Designing a minibinder against a PaaI family thioesterase

The target is a PaaI family thioesterase from an uncultured Christiangramia species, possibly a single domain of the protein. The binder is a helical minibinder of 92 residues.

Target sequence: MYNFGFSVQPVRVLLPYREELVRDIRRSRWHGGVIDLIMDSVGGMVGIANFNSKEYKSATIDLRIHYLQGVKAFDLIVEGNLVHLGNRLMVTSMQAFQEGQLVAEGKVVYNIIKSKS

Starting binder sequence: DSEFEEMLDLFLEIFQAAREKGDKDALKKLQSIVSKAAKRDDGKFTEKEAKEFSAILKNLGLPNAYDKVKKMSKEALALLDLLLSAIVIASQ

In silico complex, binder last:
């Protein structure tokens, strides 16, 4: 199932390198906090892709990321998958790649909040 | 920080609205405008950009969303630019 011409099993996005998002200029690496927000964003997109309506809203309640390598100063690919969808909780997993190498992996837990019935 | 959480919420609202309407051009236009603003030293939209951005958001059913975007710090806007870029690329 595709939406906007990209995969939703998994959700896969390319994050183009942005110089302004690099904190340690001497090592030319993405700021870790930016990676956390990207992972959280991809997890939200997984939620949207797997719900049928605008009623879905989520609040992040837990984010855990393991950095396997430094996330270098070039494009990043992130894949997000639905791990669990319950009545009140959604769990997603994300893997981040650069040049075909896994550089980070994470899980994000969301509290599911319906905006209206 | 609550600013970045609000930015993430807005990004997901924009993604969902554009997805439901099948409006890839809206995403591309929004991303282009945000990118220009994020690259300016002051992180501000021009008057023309503000009008165009607001009109696109209104057409997506998000008429109050511009008030949130105009309050964003340069850093939040740069991240919004990145996330919109990722979706524009994925939609091609």
């Amino acid at each position: 199932m595709y939406n906007f011409g990209f995969s939703v099993q998994p959700v896969r996005v390319l994050l183009p390198y942005r110089e302004e998002l690099v904190r340690d200029i001497r090592r030319s690496r993405w700021h870790g906090g930016v990676i956390d927000l990207i992972m959280d964003s991809v997890g939200g997109m997984v939620g949207i892709a797997n719900f049928n309506s605008k009623e879905y809203k989520s609040a992040t309640i837990d984010l855990r990321i393991h950095y396997l390598q430094g996330v270098k100063a070039f494009d990043l690919i992130v894949e997000g998958n639905l791990v669990h969808l319950g009545n009140r909780l959604m769990v997603t997993s994300m893997q981040a790649f650069q040049e075909g190498q896994l550089v980070a992996e994470g899980k994000v837990v969301y509290n599911i909040i319906k905006s209206k019935s | 920080d609550s600013e970045f959480e609000e930015m993430l919420d807005l990004f997901l609202e924009i993604f969902q609205a554009a997805r439901e309407k099948g409006d890839k051009d809206a995403l591309k236009k929004l991303q282009s405008i945000v990118s220009k603003a994020a690259k300016r030293d002051d992180g501000k939209f021009t008057e023309k950009e503000a009008k165009e951005f607001s009109a696109i958001l209104k057409n997506l059913g998000l008429p109050n969303a511009y008030d949130k975007v105009k309050k964003m710090s340069k850093e939040a806007l740069a991240l919004l630019d990145l996330l919109l870029s990722a979706i524009v690329i994925a939609s091609q």

The site combines a target helix bearing L37, D40, S41, G44, M45 and I48, a strand and loop running from L14 to L21, and a loop carrying F4 and F6. The binder meets it mainly with its first and fifth helices. All structures and binding effects here are computed predictions, and none is an experimental finding. Each variant is built on the best design so far and compared with it. Residues belong to the binder unless marked as the target's.

We begin with E13→T/A18→G in the first helix. E13 has no steady target contact, and A18 grazes target F4. When these swaps are introduced, predicted binding weakens, and the starting design stays. The contacts are essentially unchanged and do not explain the loss. Threonine and especially glycine favor helices less than the residues they replace, which may be the cost.

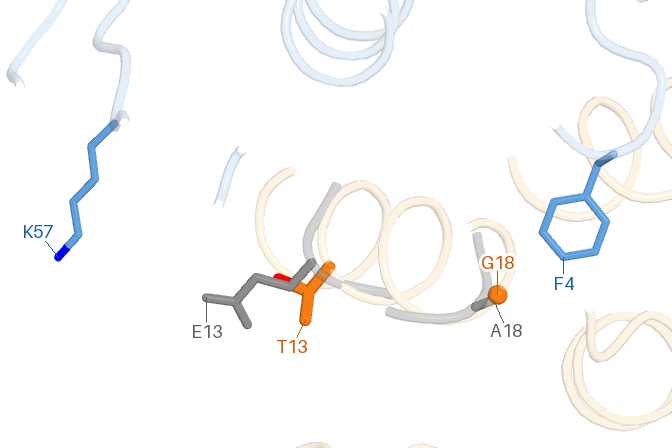
A18→G and E13→T with target F4 and K57, showing old side chains in gray, new ones in orange and target residues in blue. The close-ups each come from a single predicted structure, whose polar contacts are dashed; the description keeps to bonds found in a majority of the models.

Next comes E5→R/S85→E. E5 has no lasting partner on the target, while S85, in the fifth helix, rests on target P16 and hydrogen-bonds to target R18. The model indicates improved binding, and both swaps are carried forward. R5 forms a salt bridge with target D40 and a hydrogen bond with target T60. E85 keeps the proline contact and makes a salt bridge with target R18. Each new charge faces an opposite one, so either or both could account for the gain.

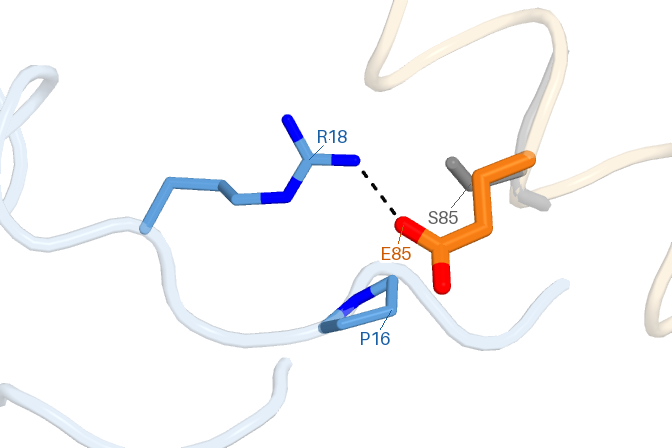
S85→E with target P16 and R18.

In D23→V/Q31→E/S91→W, the loop residue D23 brushes target F4, Q31 in the second helix brushes target R18, and S91 lies against target F4. Binding is probably impaired, by the prediction, and the variant is dropped. V23 has no steady contact, E31 remains marginal and W91 hardly reaches target F4. R19 also loses target N3 and F4, suggesting a looser fit against that loop.

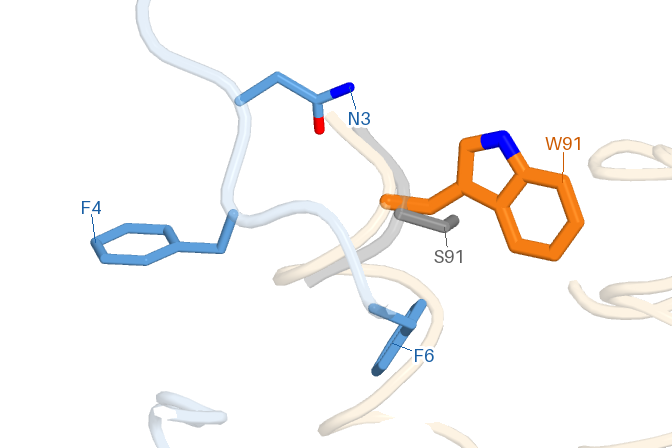
S91→W with target N3, F4 and F6.

L8→F/L12→H changes two leucines of the first helix, L8 against target D40 and S41, and L12 against target G44 and I48. The modelled binder is far inferior to the best design so far. F8 adds target L37, and H12 hydrogen-bonds to target S41, but F11 loses that serine. Two rings may crowd the meeting helices, and burying a polar histidine may cost more than its hydrogen bonds repay.

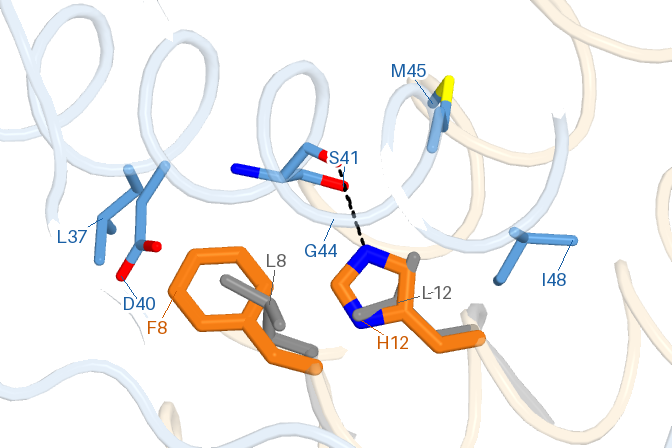
L12→H and L8→F with target L37, D40, S41, G44, M45 and I48.

Q16→Y/L82→A alters both main helices. Q16 touches target I48, and L82 sits among target L15, P16, R18, L21 and W30. For this variant, predicted affinity declines sharply, and the model cannot place the binder with confidence. Alanine would leave a largely hydrophobic pocket unfilled, although the tyrosine may share the blame.

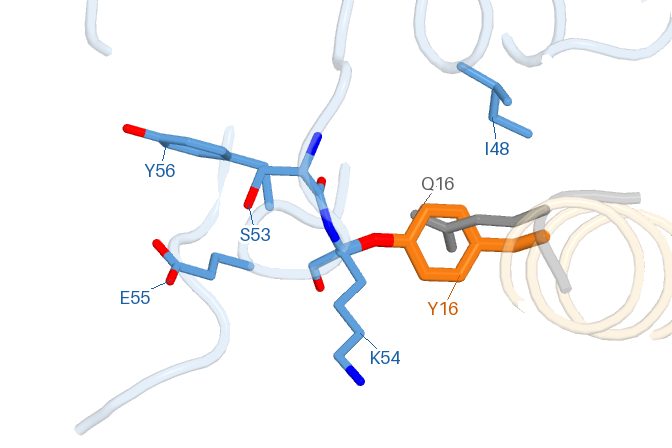
Q16→Y with target I48, S53, K54 and Y56.

In L8→V/L79→I, L8 again starts against target D40 and S41, while L79 in the fifth helix lies on target L37. Following these swaps, the complex is predicted to be more stable, and this becomes the best design so far. V8 touches only target S41, and I79 keeps target L37. With no contact gained, the reason is unclear, though a compact side chain at position 8 may let the helices settle together more easily.

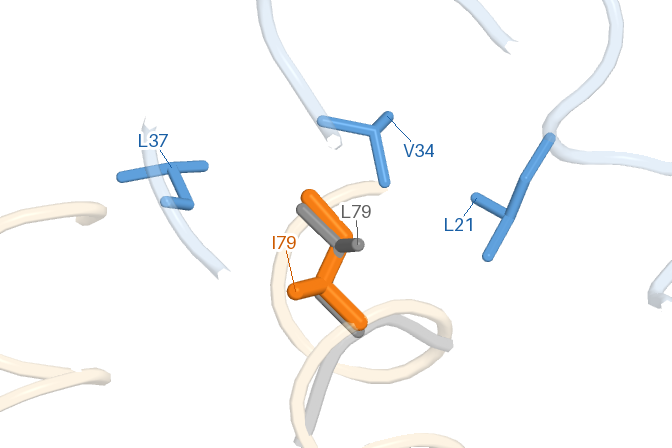
L79→I with target L21, V34 and L37.

Now take F11→E/Q16→H. F11 covers target S41 and M45, and Q16 contacts target I48. With these swaps in place, computed binding is greatly weakened. H16 keeps the isoleucine contact, while E11 hydrogen-bonds to target S41 but gives up target M45. A likely problem is trading hydrophobic packing for a charge in a place poorly suited to one.

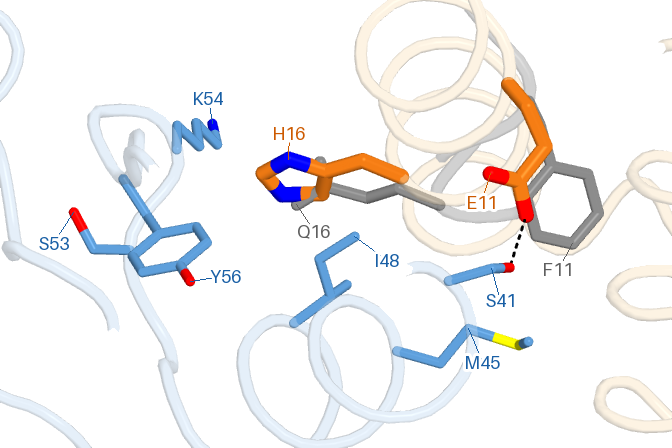
Q16→H and F11→E with target S41, M45, I48, S53, K54 and Y56.

L12→I/A86→K replaces the leucine lying over target G44, M45 and I48, and a fifth-helix alanine facing target L15. The model reports severely impaired binding and finds no reliable arrangement of the complex. Lysine may be too long and too polar for the space beside target L15, and isoleucine, branching near the backbone, may fit the target helix less well than leucine.

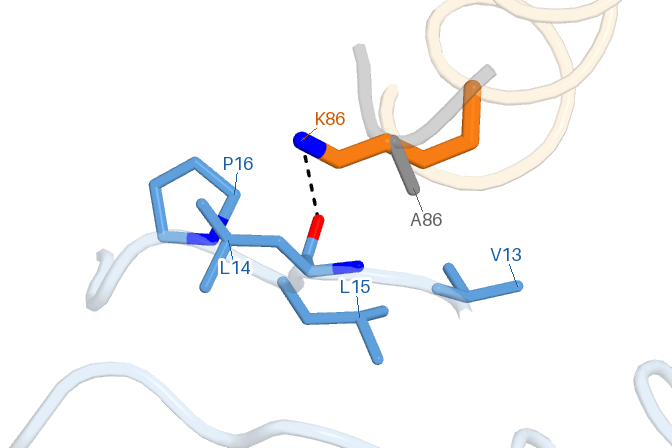
A86→K with target V13, L14, L15 and P16.

F11→Y/L82→K revisits the ring on target S41 and M45 and the leucine in the pocket by target L21 and W30. Binding is expected to suffer greatly, and the binder's position becomes uncertain. Both swaps bring polar groups to mostly nonpolar surfaces, and K82 would also put a positive charge near target R18.

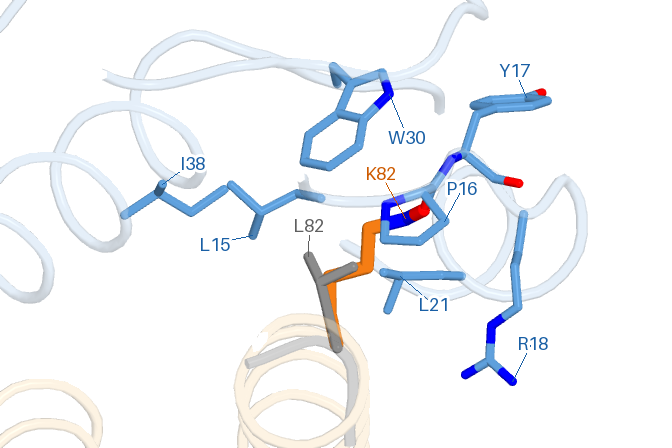
L82→K with target L15, P16, R18, L21, W30 and I38.

In E20→D/K24→A, E20 at the end of the first helix skims target M1, and K24 in the second helix leans on target F4. The predicted result is on par with the best design so far, which stays. D20 gains a hydrogen bond to target S53, while A24 loses touch with the target. These changes may cancel, or both may be too peripheral to matter.

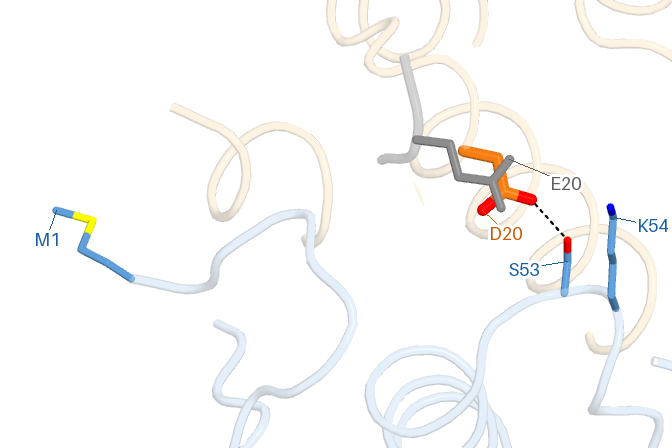
E20→D with target M1, S53 and K54.

Q16→A/L27→W/I87→W changes Q16 on target I48, L27 of the second helix on target F4, and I87 of the fifth on target F6 and M45. For this variant, modelled affinity declines. A16 still meets target I48, but W27 has no steady contact and W87 keeps only target M45. A90 and S91 also lose target F6 and F4, so the added bulk may push the target loop away.

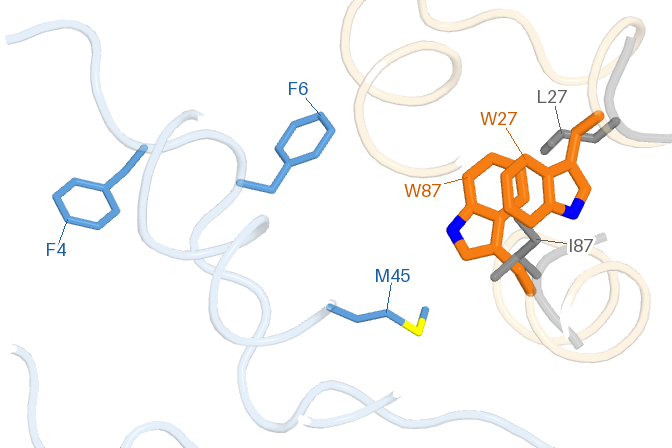
I87→W and L27→W with target F4, F6 and M45.

R19→V/A86→Y replaces a first-helix arginine reaching target F4 and A49, and the alanine against target L15. Following these swaps, the computed complex is much less stable, with no dependable binding geometry. Valine lacks arginine's reach, and tyrosine, like the earlier lysine, may overfill the space at position 86.

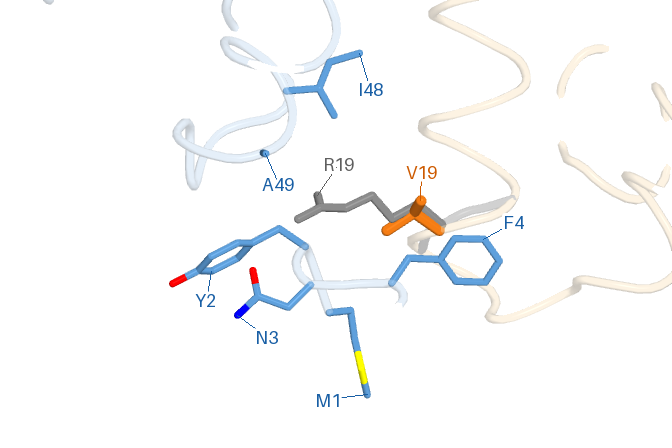
R19→V, overlaid on the earlier design's pose, with target N3, F4, I48 and A49.

A78→W/S91→M enlarges two residues of the fifth helix. A78 only just meets target R18 and L21, and S91 rests on target F4. When the pair is introduced, predicted binding is essentially unchanged, and it is not adopted. W78 lies against target E20 and L21, and M91 keeps target F4. These edge positions seem to have room, but extra contact brings no evident benefit.

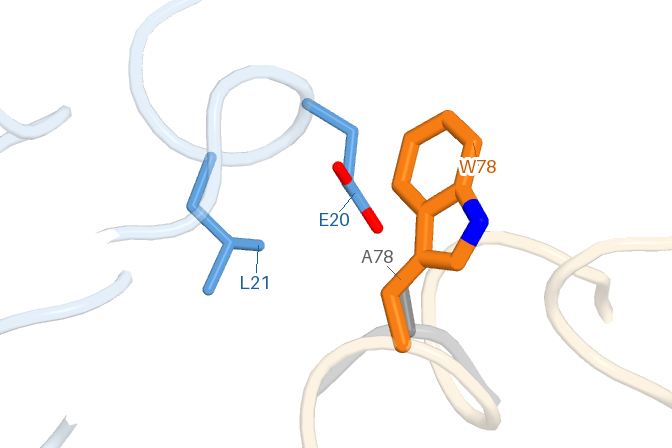
A78→W with target E20 and L21.

In F15→M/E20→G/A86→W, F15 of the first helix nestles among target F6, M45 and I48, E20 skims target M1, and A86 faces target L15. The model indicates badly impaired binding and settles on no trustworthy placement. Every enlargement of A86 has now coincided with this result, which suggests a tight space. Losing the ring at position 15 or putting glycine in the helix could also contribute.

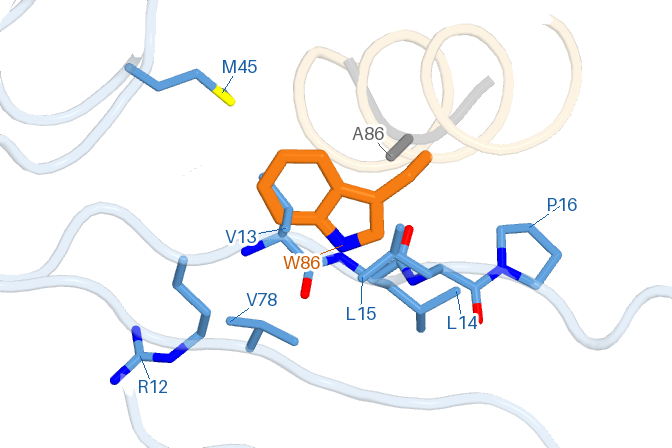
A86→W, overlaid on the earlier design's pose, with target V13, L14, L15, P16 and M45.

F4→N/F15→Y/E75→M changes the binder's F4, which lies on target L37, the ring among target F6, M45 and I48, and E75, which has no steady contact. Binding is predicted to improve, and all three swaps are carried forward. N4 and Y15 keep their predecessors' partners, M75 grazes target E20 and L21, and Q16 gains a hydrogen bond to target S53. Removing a negative charge near target E20 may help, as may a subtle reseating of the first helix, but no swap can be credited alone.

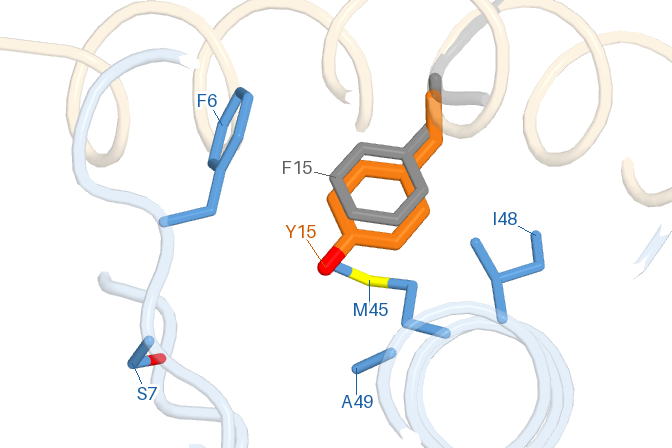
F15→Y with target F6, S7, M45, I48 and A49.

In R19→H/K24→V/L82→F, R19 now contacts target F6 and A49, K24 brushes target F4, and L82 fills its usual pocket. The modelled binder is far inferior to the best design so far. H19 shifts to target N3 and F4, V24 stays marginal, and F82 adds target I38. However, E85 loses target P16, A86 loses target L15, and the hydrogen bond from Q16 disappears. The larger ring may prop the fifth helix away from the target strand.

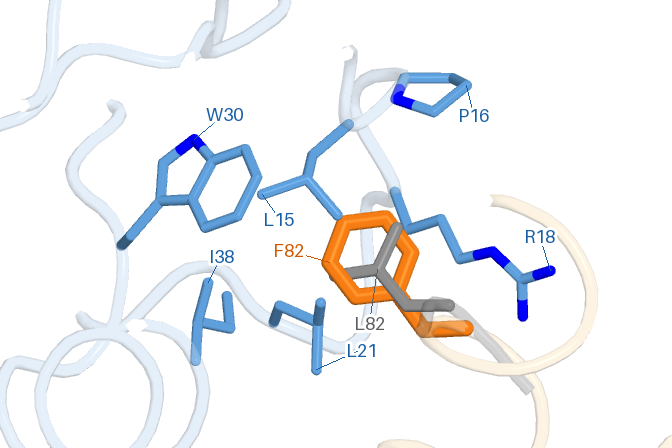
L82→F with target L15, P16, R18, L21, W30 and I38.

Q16→R/L82→Y changes the same pocket leucine, along with the glutamine that touches target I48 and hydrogen-bonds to target S53. For this variant, predicted affinity falls steeply. R16 bonds to target N52 instead, and Y82 keeps the pocket contacts while bonding to the backbone of target P16. Yet E85 again loses that proline, and R5 loses target T60. The pocket appears to need leucine's size and shape as well as its hydrophobicity, though R16 may also be costly.

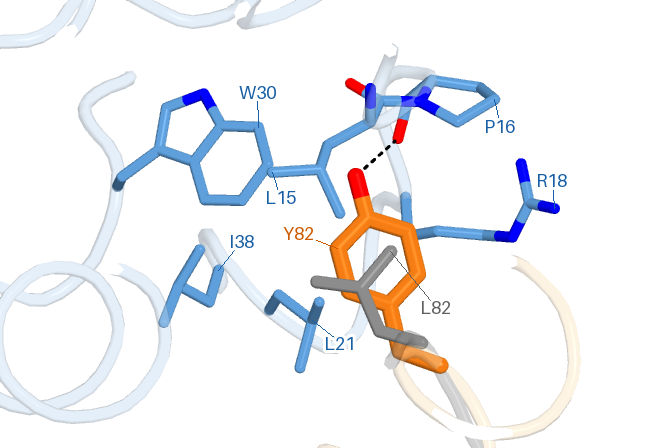
L82→Y with target L15, P16, R18, L21, W30 and I38.

In A18→E/E20→D, A18 now rests on target F6 and E20 forms a salt bridge with target K54. Following these swaps, the complex is predicted to be about equally stable, and the best design so far stands. E18 has no steady contact, and the shorter D20 scarcely reaches target K54. Both original contacts seem dispensable, perhaps because they lie at the exposed rim.

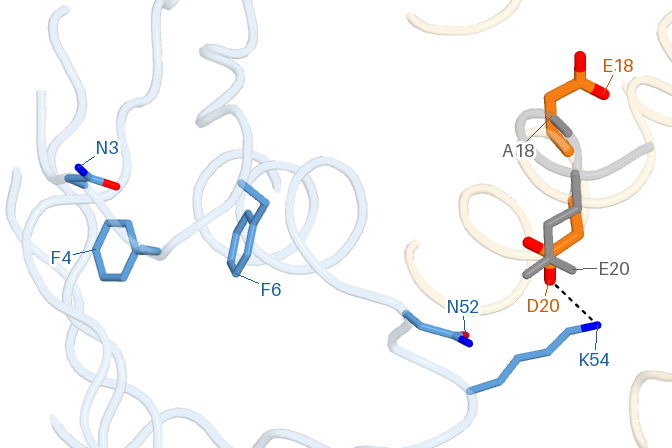
E20→D and A18→E with target N3, F4, F6, N52 and K54.

The best design overall carries F4→N/E5→R/L8→V/F15→Y/E75→M/L79→I/S85→E. It is predicted to bind far better than the starting design, and its interface is modelled with confidence.

Final binder sequence: DSENREMVDLFLEIYQAAREKGDKDALKKLQSIVSKAAKRDDGKFTEKEAKEFSAILKNLGLPNAYDKVKKMSKMALAILDLLLEAIVIASQ

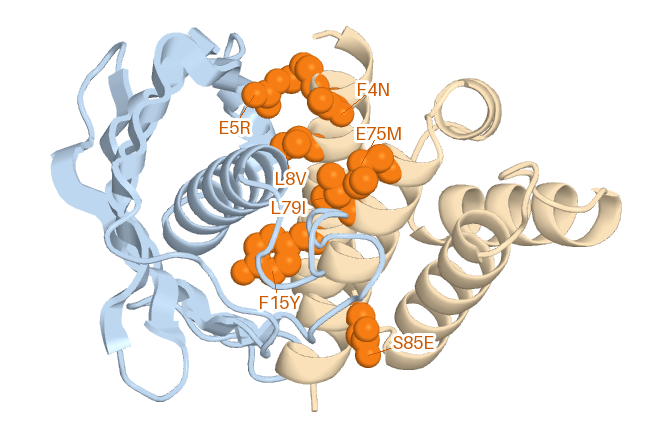
The whole final complex, with the target in pale blue, the binder in pale orange and side chains that differ from the start as orange spheres.

What does this target want from a binder? Since the swaps came in groups, preferences at single positions remain inferences. On the first helix, the predictions favor a compact V8 by target S41, nonpolar F11 and L12 across target S41, G44, M45 and I48, and an aromatic ring at position 15 beside target F6. They also favor keeping Q16 by target S53 and the long R19 by target A49. On the fifth helix, they favor leucine at position 82, in the pocket of target L15, P16, L21 and W30, and a small alanine at position 86.

Around this core, the predictions favor complementary charges, with R5 facing target D40 and E85 facing target R18. Rim positions such as 20 and 78 appear tolerant. They argue against charges in the hydrophobic core, shrinking L82 or making it aromatic, enlarging A86, and giving up close packing for an extra hydrogen bond.